An isoleucine near the end of the target's last helix offers a hydrophobic surface around which several binder side chains gather. The target is a type II toxin-antitoxin system PemK/MazF family toxin from the DPANN group, and its partner here is an 89-residue minibinder. All structures and effects described come from computational assessment of the interface, with no experimental measurement.

Target sequence: MMYSKGDIVIIEFPFSNLTNAKKRPMLVIAERGDDIIGCAITSNLDTDGFLIDDFEEGSLPLKSKVKYWQIHTFLKSLVLKKIARMSKKSYKELVSKIDELISK

Starting binder sequence: MKTIKERIFEDFEEALKSMIEILEDLGINVKGIIPSDLSGSKKPRFKLSSKGIRDLTFEAEEGLEITLRAVFNKKKRLVEKSITLKRIN

Modelled complex:
């Protein structure tokens, strides 16, 4: 199954001692072999993050932010489904925020 | 014969290499920071929790702190890898 940058997917993580999240929305940035590279999405608007307000496909049930400062990798087999896709404009703005963090 | 701890360490080292490749794709040079070659200008910090989290934190460039995290589940399988980027001036 192929996923493209800008896709928003639902991931089912196994339980760990630090997280009890069964299903989490994640923004896809890239595929690398059997892995997906992405950022977590949160509906907690009080935290730092990039507000998602423009979709090319689908939507999120609540206003949400991308935690662009934390990059995850996870197996494609953990992806349950694609639920949305950021607009190209919003995705480019997100990448710009990541680049600003890395460059200076 | 490898112990469970040795297998976890090897899986963590492979996870670190994978995350380092992503950092290099982002234009961040970290060659001197992998566990077998940790001799950089800043002392890396390793943190292990009883909850299956293994962190390696280091300053990649002046003012850019990076934490590489591997999360192991109760079956001692790697289930999550993450890179945290923090600007600390």
């Amino acid at each position: 199954m192929m996923y493209s940058k800008g896709d928003i997917v639902i991931i089912e993580f196994p339980f760990s001692n630090l997280t009890n999240a069964k299903k989490r929305p994640m923004l896809v940035i890239a595929e690398r072999g059997d892995d997906i590279i992405g950022c977590a999405i949160t509906s907690n608007l009080d935290t730092d993050g990039f507000l998602i307000d423009d979709f090319e496909e689908g939507s999120l049930p609540l206003k949400s932010k991308v935690k662009y400062w934390q990059i995850h990798t996870f197996l494609k087999s953990l992806v349950l489904k694609k639920i949305a896709r950021m607009s190209k404009k919003s995705y480019k703005e997100l990448v710009s925020k990541i680049d600003e963090l890395i460059s200076k | 014969m490898k112990t469970i701890k040795e297998r976890i360490f090897e899986d963590f080292e492979e996870a670190l290499k994978s995350m380092i490749e992503i950092l290099e794709d982002l234009g961040i040079n970290v060659k001197g920071i992998i566990p077998s070659d940790l001799s950089g200008s800043k002392k890396p910090r390793f943190k292990l929790s009883s909850k299956g989290i293994r962190d390696l934190t280091f300053e990649a460039e002046e003012g850019l702190e990076i934490t590489l995290r591997a999360v192991f589940n109760k079956k001692k399988r790697l289930v999550e890898k993450s890179i945290t980027l923090k600007r600390i001036n």

That isoleucine is target Ile102, initially met by binder Leu26, Ile28 and Leu85. The binder's fourth strand forms backbone hydrogen bonds with target Trp69, Ile71 and Thr73, while its first helix lies against target Arg32 and Ile37. Each round makes substitutions in the working design, the best binder so far.

Round 1 combines Ile83Met and Thr84Gln in the fourth strand, where Ile83 pairs with the backbone of target Ile71 and Thr84 hydrogen-bonds to target Gln70. The predicted effect is negative. Met83 keeps the backbone bond and adds packing against Ile71, but Gln84 only grazes target Trp69 and Gln70. The lost hydrogen bond may be responsible, as may the removal of two β-branched residues, which favor strands.

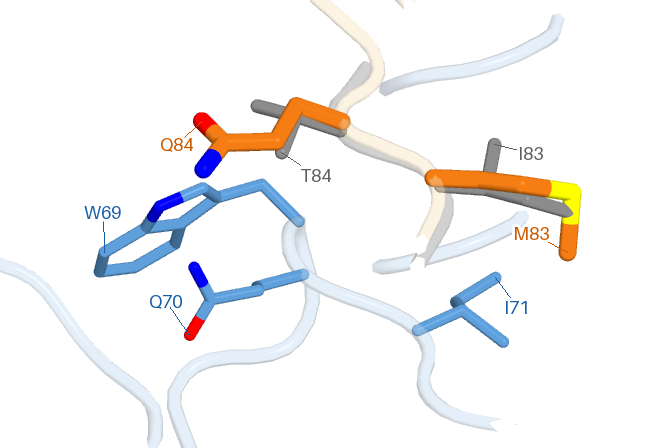
Ile83Met and Thr84Gln beside target Trp69, Gln70 and Ile71, with old side chains gray, new ones orange and target residues blue. Each close-up shows one of several predicted models, with close polar atoms joined by dashes; some don't hold up in repeat predictions, and the text doesn't count them.

In round 2, Glu61Phe replaces a second-strand residue that brushes target Ile102, and Asn73Val a loop residue that brushes target Phe15. Predicted affinity falls steeply. The variant cannot be placed reliably on the target, so no contacts explain the loss, although both substitutions put hydrophobic groups where the fold may prefer polar ones.

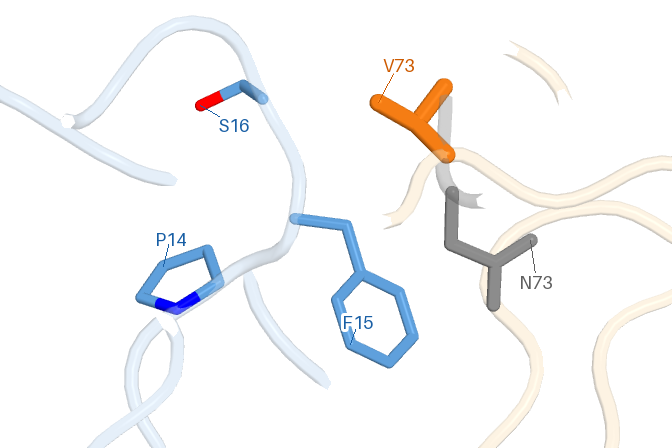
Asn73Val near target Pro14, Phe15 and Ser16.

Round 3 pairs Leu64Ile with Arg87Val. Leu64, in the third strand, lightly contacts target Leu101 and Ile102; Arg87, in the fourth, hydrogen-bonds to their backbone and rests against target Lys104. The variant is predicted to bind far worse and has no dependable bound arrangement. Arginine suits the exposed carbonyls at a helix end, which a valine side chain cannot bond to, but the two substitutions are not separated.

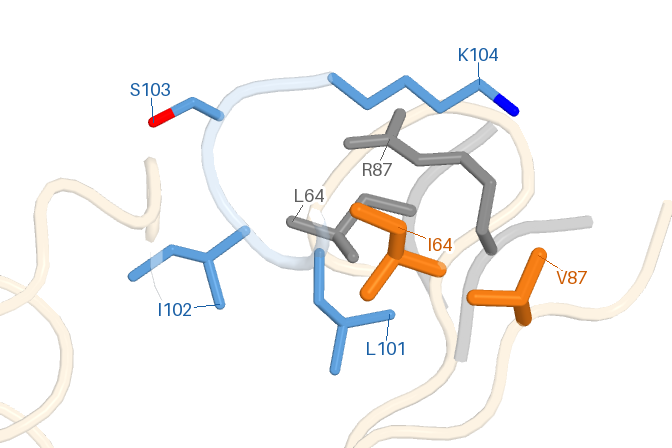
Arg87Val and Leu64Ile with target Leu101, Ile102, Ser103 and Lys104.

Round 4 brings Ile33Lys and Glu80Ser. Loop residue Ile33 has no lasting target contact, whereas Glu80, in the fourth strand, touches target Phe13, forms a salt bridge with Arg24 and hydrogen-bonds to His72. Predicted affinity rises, and both substitutions enter the working design. Ser80 keeps only the Phe13 contact, and Lys33 finds no regular partner in this model. With polar interactions lost and none gained, the contacts do not explain the improvement.

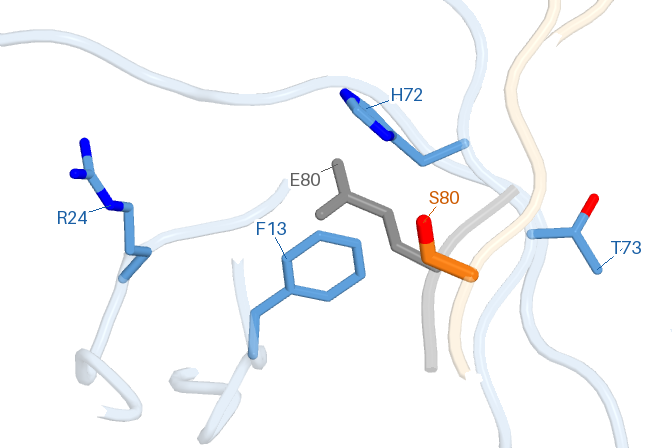
Glu80Ser among target Phe13, Arg24, His72 and Thr73.

The substitutions of round 5 are Ile22His, at a helix position resting on target Ile37, and Ser82Asn, at a strand position resting on target His72. This variant scores far below the working design. Both contacts persist, His22 adds packing and a hydrogen bond with target Thr73, and binder Arg87 gains contact with target Leu101. The cost of burying a polar ring in place of an aliphatic group may outweigh these additions, though Asn82 could also contribute.

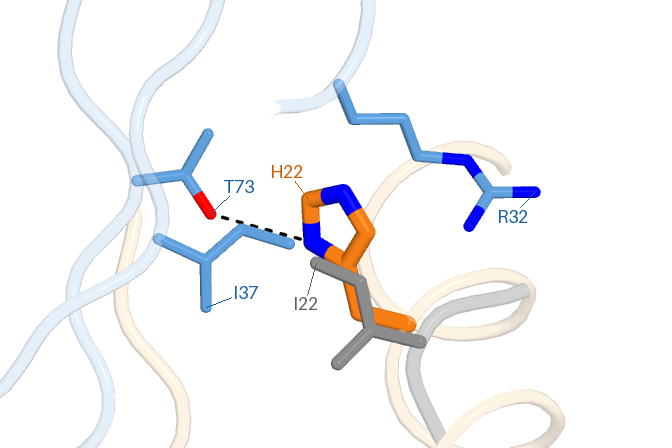
Ile22His with target Arg32, Ile37 and Thr73.

Round 6 joins Ile28Val, in a loop lying against target Ile102, to Phe72Tyr, at a third-strand position just reaching target Leu18. The pair is predicted to boost binding and is carried forward. The binder shifts, bringing Val28 against target Asp99 and Tyr72 marginally to target Ser16. Binder Met19 now meets target Ile71, and binder Leu23 takes over Ile102 as Leu26 moves to target Ile29. Salt bridges from binder Glu21 to target Arg32 and binder Lys81 to target Asp35 disappear. Better hydrophobic seating of the helix plausibly compensates, but neither substitution can be credited alone.

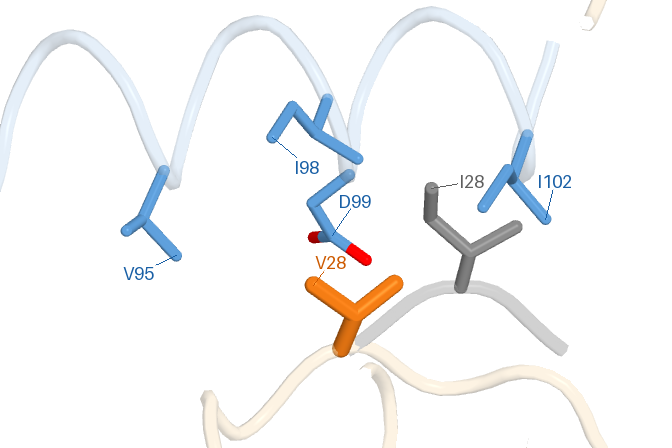
Ile28Val near target Val95, Ile98, Asp99 and Ile102, with the old binder superimposed on the new pose.

Round 7 applies Leu23Ala and Arg87Leu. Leu23 covers target Ile102, while Arg87 still bonds to the backbone of target Leu101 and Ile102 and touches Lys104. The predicted effect is strongly negative, and the model gives no trustworthy placement. A second poor result without Arg87 suggests that its hydrogen bonds matter, although shortening Leu23 also removes hydrophobic surface.

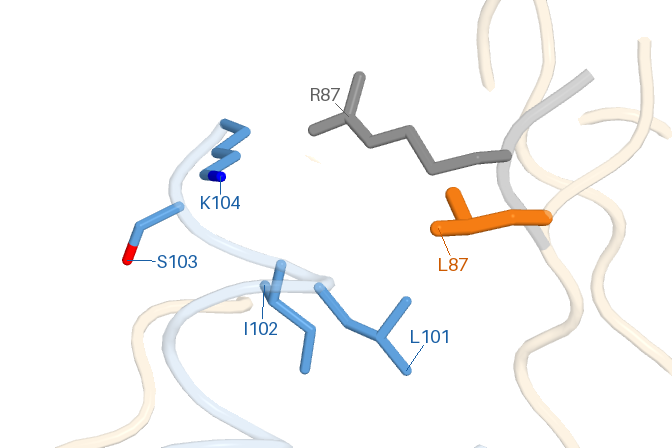
Arg87Leu beside target Leu101, Ile102, Ser103 and Lys104.

Lys81Gln is the sole substitution in round 8, at a residue that pairs backbones with target Thr73 and lies against it. The variant is predicted to bind worse. Gln81 preserves both interactions, yet the binder moves and its helix loses contacts with target Ile29, Ile71 and Ile102. The positive charge may help orient the binder, though the local contacts do not show how.

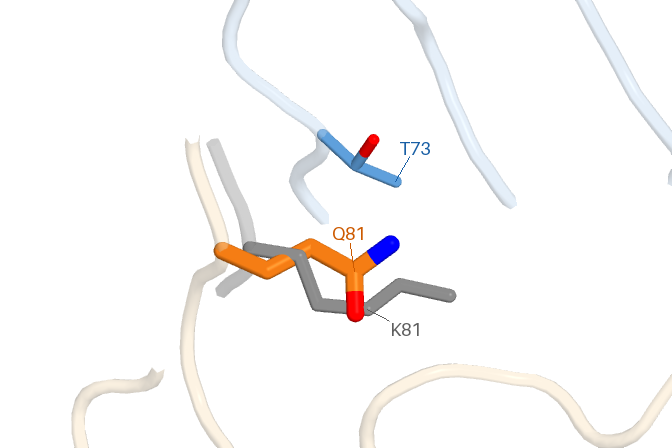
Lys81Gln next to target Thr73.

Round 9 makes Met19Tyr in the first helix, where methionine leans on target Ile71. The predicted effect is positive, and Tyr19 joins the working design. Its ring retains the Ile71 contact while its hydroxyl hydrogen-bonds to target Thr73. Binder Val28 and Val79 gain contacts with target Ile98 and Pro14, respectively, and binder Leu26 loses one with target Val95. Tyrosine probably suits this spot because it serves a hydrophobic residue and a polar neighbor at once.

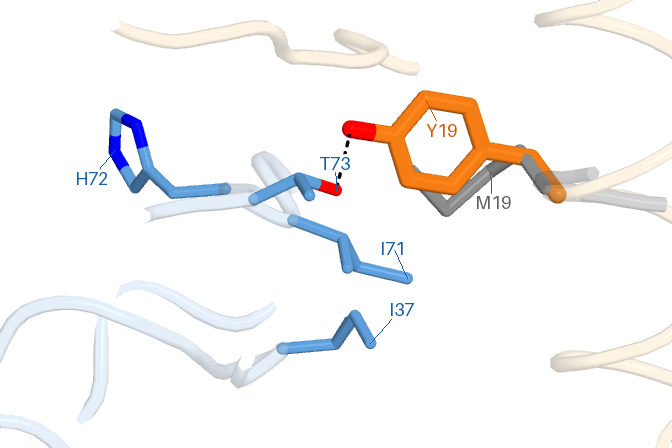
Met19Tyr with target Ile37, Ile71, His72 and Thr73.

Two loop substitutions, Asn29Val and Ile34Val, make up round 10. Asn29 hydrogen-bonds through its backbone to target Asp99, and Ile34 contacts target Ile102. Predicted affinity is essentially unchanged, so neither is kept. Val29 retains the bond, which needs no particular side chain, and the shorter Val34 only skims Ile102, apparently at little cost.

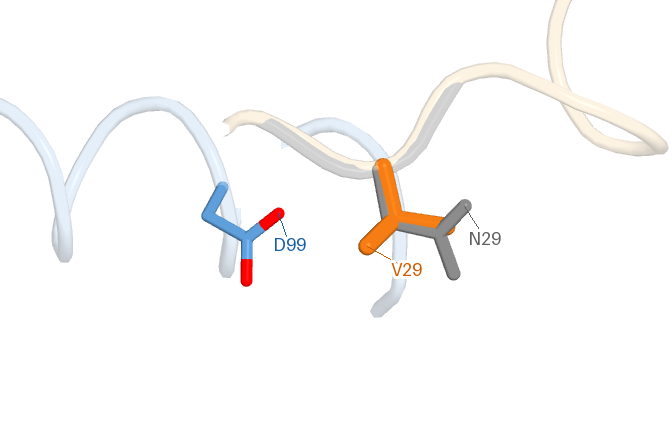
Asn29Val beside target Asp99.

Round 11 combines Tyr19Phe and Val28Ile. Tyr19 engages target Ile71 and Thr73, and Val28 sits against target Ile98 and Asp99. Together the substitutions are predicted to diminish binding greatly. Phe19 holds no steady contact, and Ile28 moves to Ile102 as the binder shifts. The salt bridge from binder Glu21 to target Arg32 returns, but binder Leu23, Leu26 and Asn29 lose their respective contacts with target Ile102, Ile29 and Asp99. Removing the hydroxyl may release the helix, although the larger residue at position 28 could play a part.

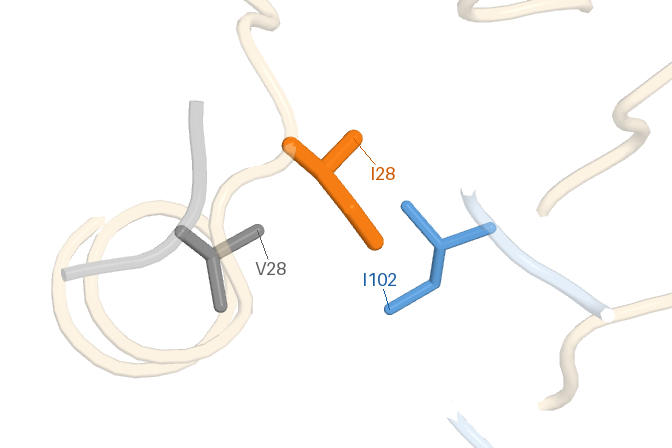
Val28Ile near target Ile102, with the old binder superimposed on the new pose.

Round 12 tests Lys81Arg at the strand position that pairs with and rests against target Thr73. It scores level with the working design, which retains lysine. Arg81 keeps the backbone bond but not the packing. Set beside the glutamine result, this suggests that charge matters more here than side-chain contact with Thr73.

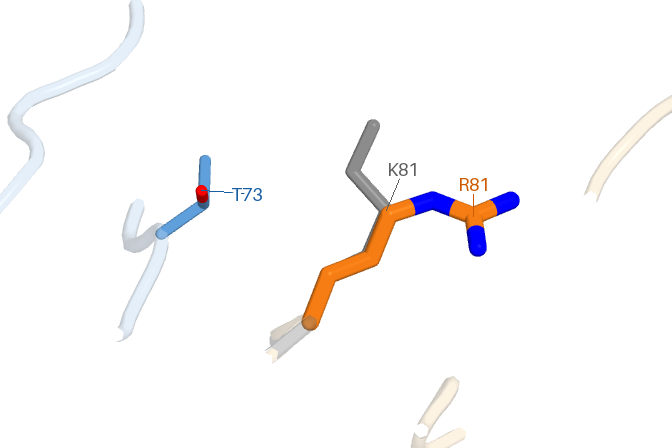
Lys81Arg next to target Thr73.

In round 13, Tyr72Phe restores the starting residue at a binder position that now has no consistent target contact. The predicted effect is neutral, and Tyr72 stays. Phe72 likewise finds no partner. The hydroxyl thus seems dispensable, which hints that Ile28Val mattered more in round 6, though the background has since changed.

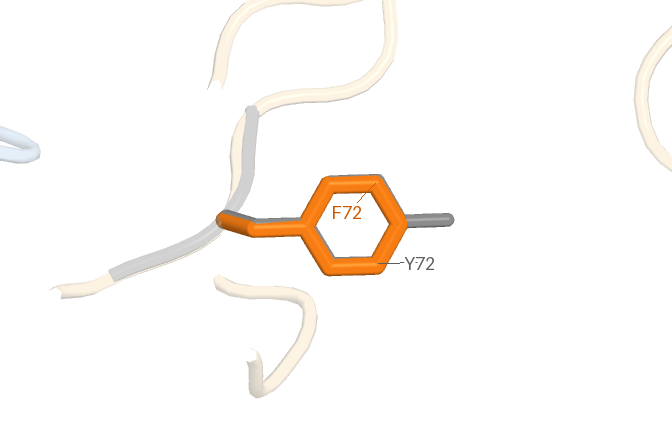
Tyr72Phe, with no target residue near enough to be shown.

Round 14 couples Ile22Leu with Glu61Val; Ile22 lies on target Ile37, and Glu61 grazes target Ile102. The variant is predicted to bind about equally well and is not adopted. Leu22 switches to target Ile29, Val61 makes no persistent contact, and binder Val28 loses target Ile98. One aliphatic contact at position 22 appears able to replace another.

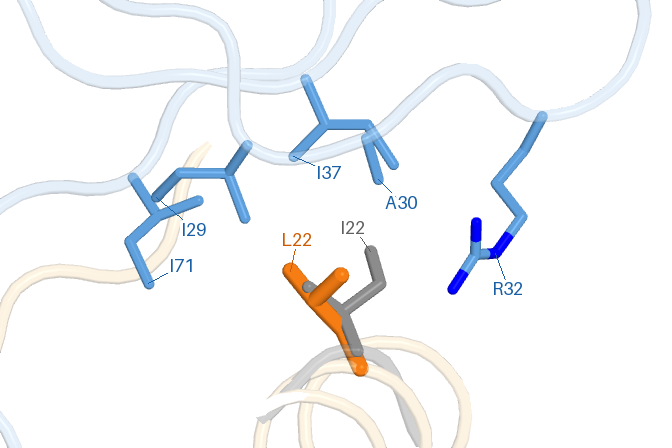
Ile22Leu among target Ile29, Ala30, Arg32, Ile37 and Ile71.

Round 15 shortens the same neighbor of target Ile37 through Ile22Val. Predicted affinity holds steady, and the working design keeps isoleucine. Val22 touches target Ile29, Ala30 and Ile37, while binder Leu26 regains target Val95. The smaller side chain may let the helix settle closer, but the additional contacts bring no evident advantage.

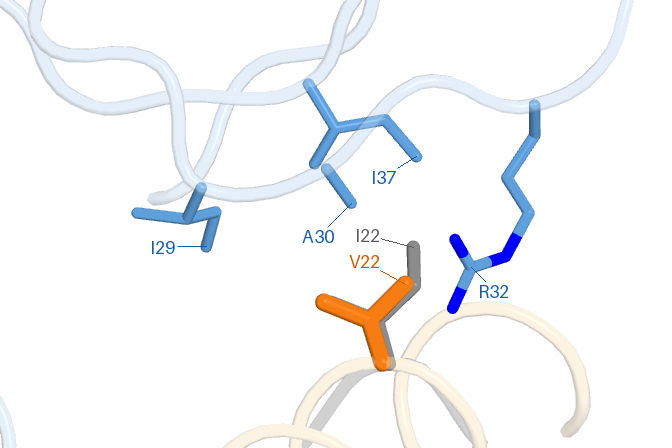
Ile22Val with target Ile29, Ala30, Arg32 and Ile37.

Round 16 takes Ile22Val together with Val28Ile, altering the partner of target Ile37 and that of target Ile98 and Asp99. The result scores neither clearly above nor below the working design, which stands. Val22 meets target Ile29 and Ile37, and Ile28 spans target Val95, Ile98 and Asp99. Binder Tyr19 adds a hydrogen bond to the backbone of target Ile71, while binder Asn29 loses its bond to Asp99. Since Ile28 is tolerated here, Tyr19Phe becomes the likelier cause of the drop in round 11.

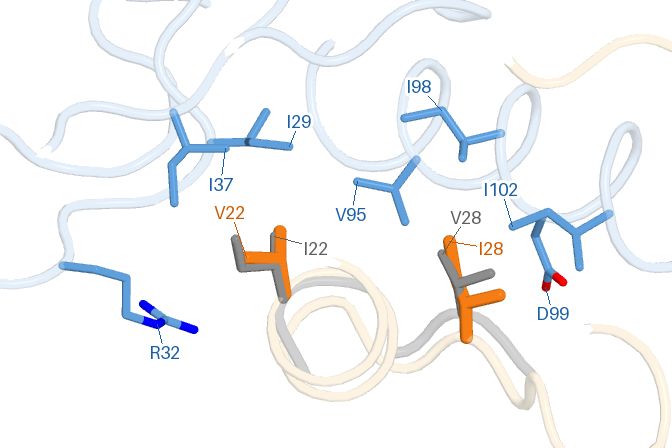
Val28Ile and Ile22Val with target Ile29, Arg32, Ile37, Val95, Ile98, Asp99 and Ile102.

Round 17 introduces Tyr19Thr and Ile22Trp, replacing the helix residue that engages target Ile71 and Thr73 and the one on target Ile37. Predicted affinity falls sharply. Thr19 scarcely reaches Ile71 and lacks the Thr73 bond, while Trp22 still contacts Ile37. Binder Ser80 gains target Phe13, but binder Val28, Asn29 and Val79 lose their respective links to target Ile98, Asp99 and Pro14. Threonine is probably too short and tryptophan may be too bulky; their shares cannot be distinguished.

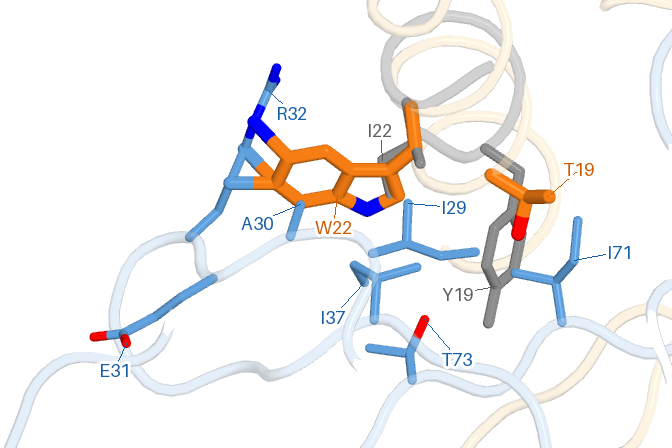
Ile22Trp and Tyr19Thr near target Ile29, Arg32, Ile37, Ile71 and Thr73.

Round 18 examines Ile22Leu alone, again at the contact with target Ile37. Predicted binding hardly changes, and Ile22 is retained. As in round 14, Leu22 turns to target Ile29 and binder Val28 loses target Ile98. The agreement suggests that Glu61Val was also close to neutral.

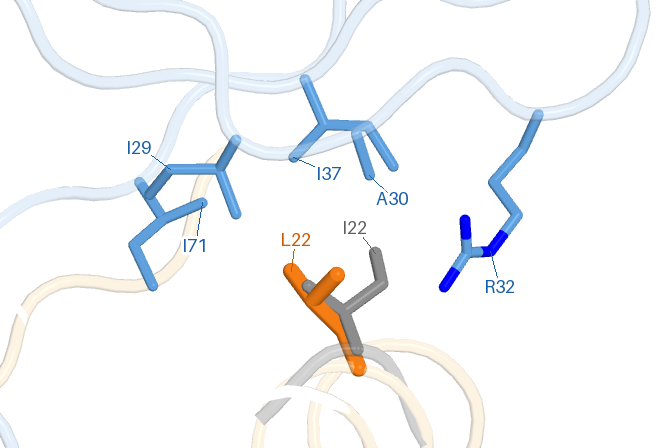
Ile22Leu beside target Ile29, Ala30, Arg32, Ile37 and Ile71.

The best design of the series is the one from round 9, carrying Met19Tyr, Ile28Val, Ile33Lys, Phe72Tyr and Glu80Ser. It is predicted to bind far better than the starting binder, and its interface is modelled with confidence.

Final binder sequence: MKTIKERIFEDFEEALKSYIEILEDLGVNVKGKIPSDLSGSKKPRFKLSSKGIRDLTFEAEEGLEITLRAVYNKKKRLVSKSITLKRIN

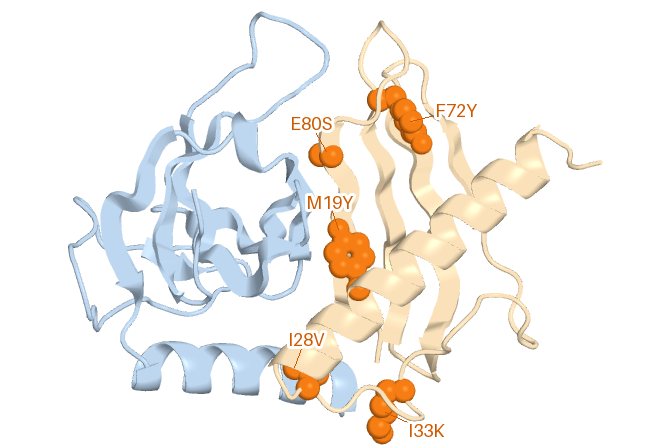
The whole final complex, with the target pale blue, the binder pale orange and side chains that differ from the start as orange spheres.

The predictions favor a binder that pairs a strand with the target and lays a helix alongside. Binder Lys81, Ile83 and Leu85 supply backbone bonds to target Thr73, Ile71 and Trp69, and binder Thr84 bonds to target Gln70. Position 81 appears to prefer a positive charge, whereas position 80 can do without a salt bridge. On the helix, position 19 favors tyrosine, with its ring on Ile71 and its hydroxyl at Thr73. Position 22 accepts isoleucine, leucine or valine against the patch around target Ile29 and Ile37, flanked by a salt bridge from binder Asp25 to target Arg32.

At the target's last helix, the favored arrangement surrounds Ile102 with binder Leu23, Ile34, Leu64 and Leu85, joined in the final model by Lys33. A compact aliphatic residue at binder position 28 meets target Ile98 and Asp99, and binder Arg87 caps the backbone at the helix end. The predictions argue against glutamine at position 81. On the less certain evidence of paired substitutions, they also disfavor removing Tyr19 or Arg87, placing histidine or tryptophan at position 22, giving up the β-branched pair at 83 and 84, and combining phenylalanine at 61 with valine at 73.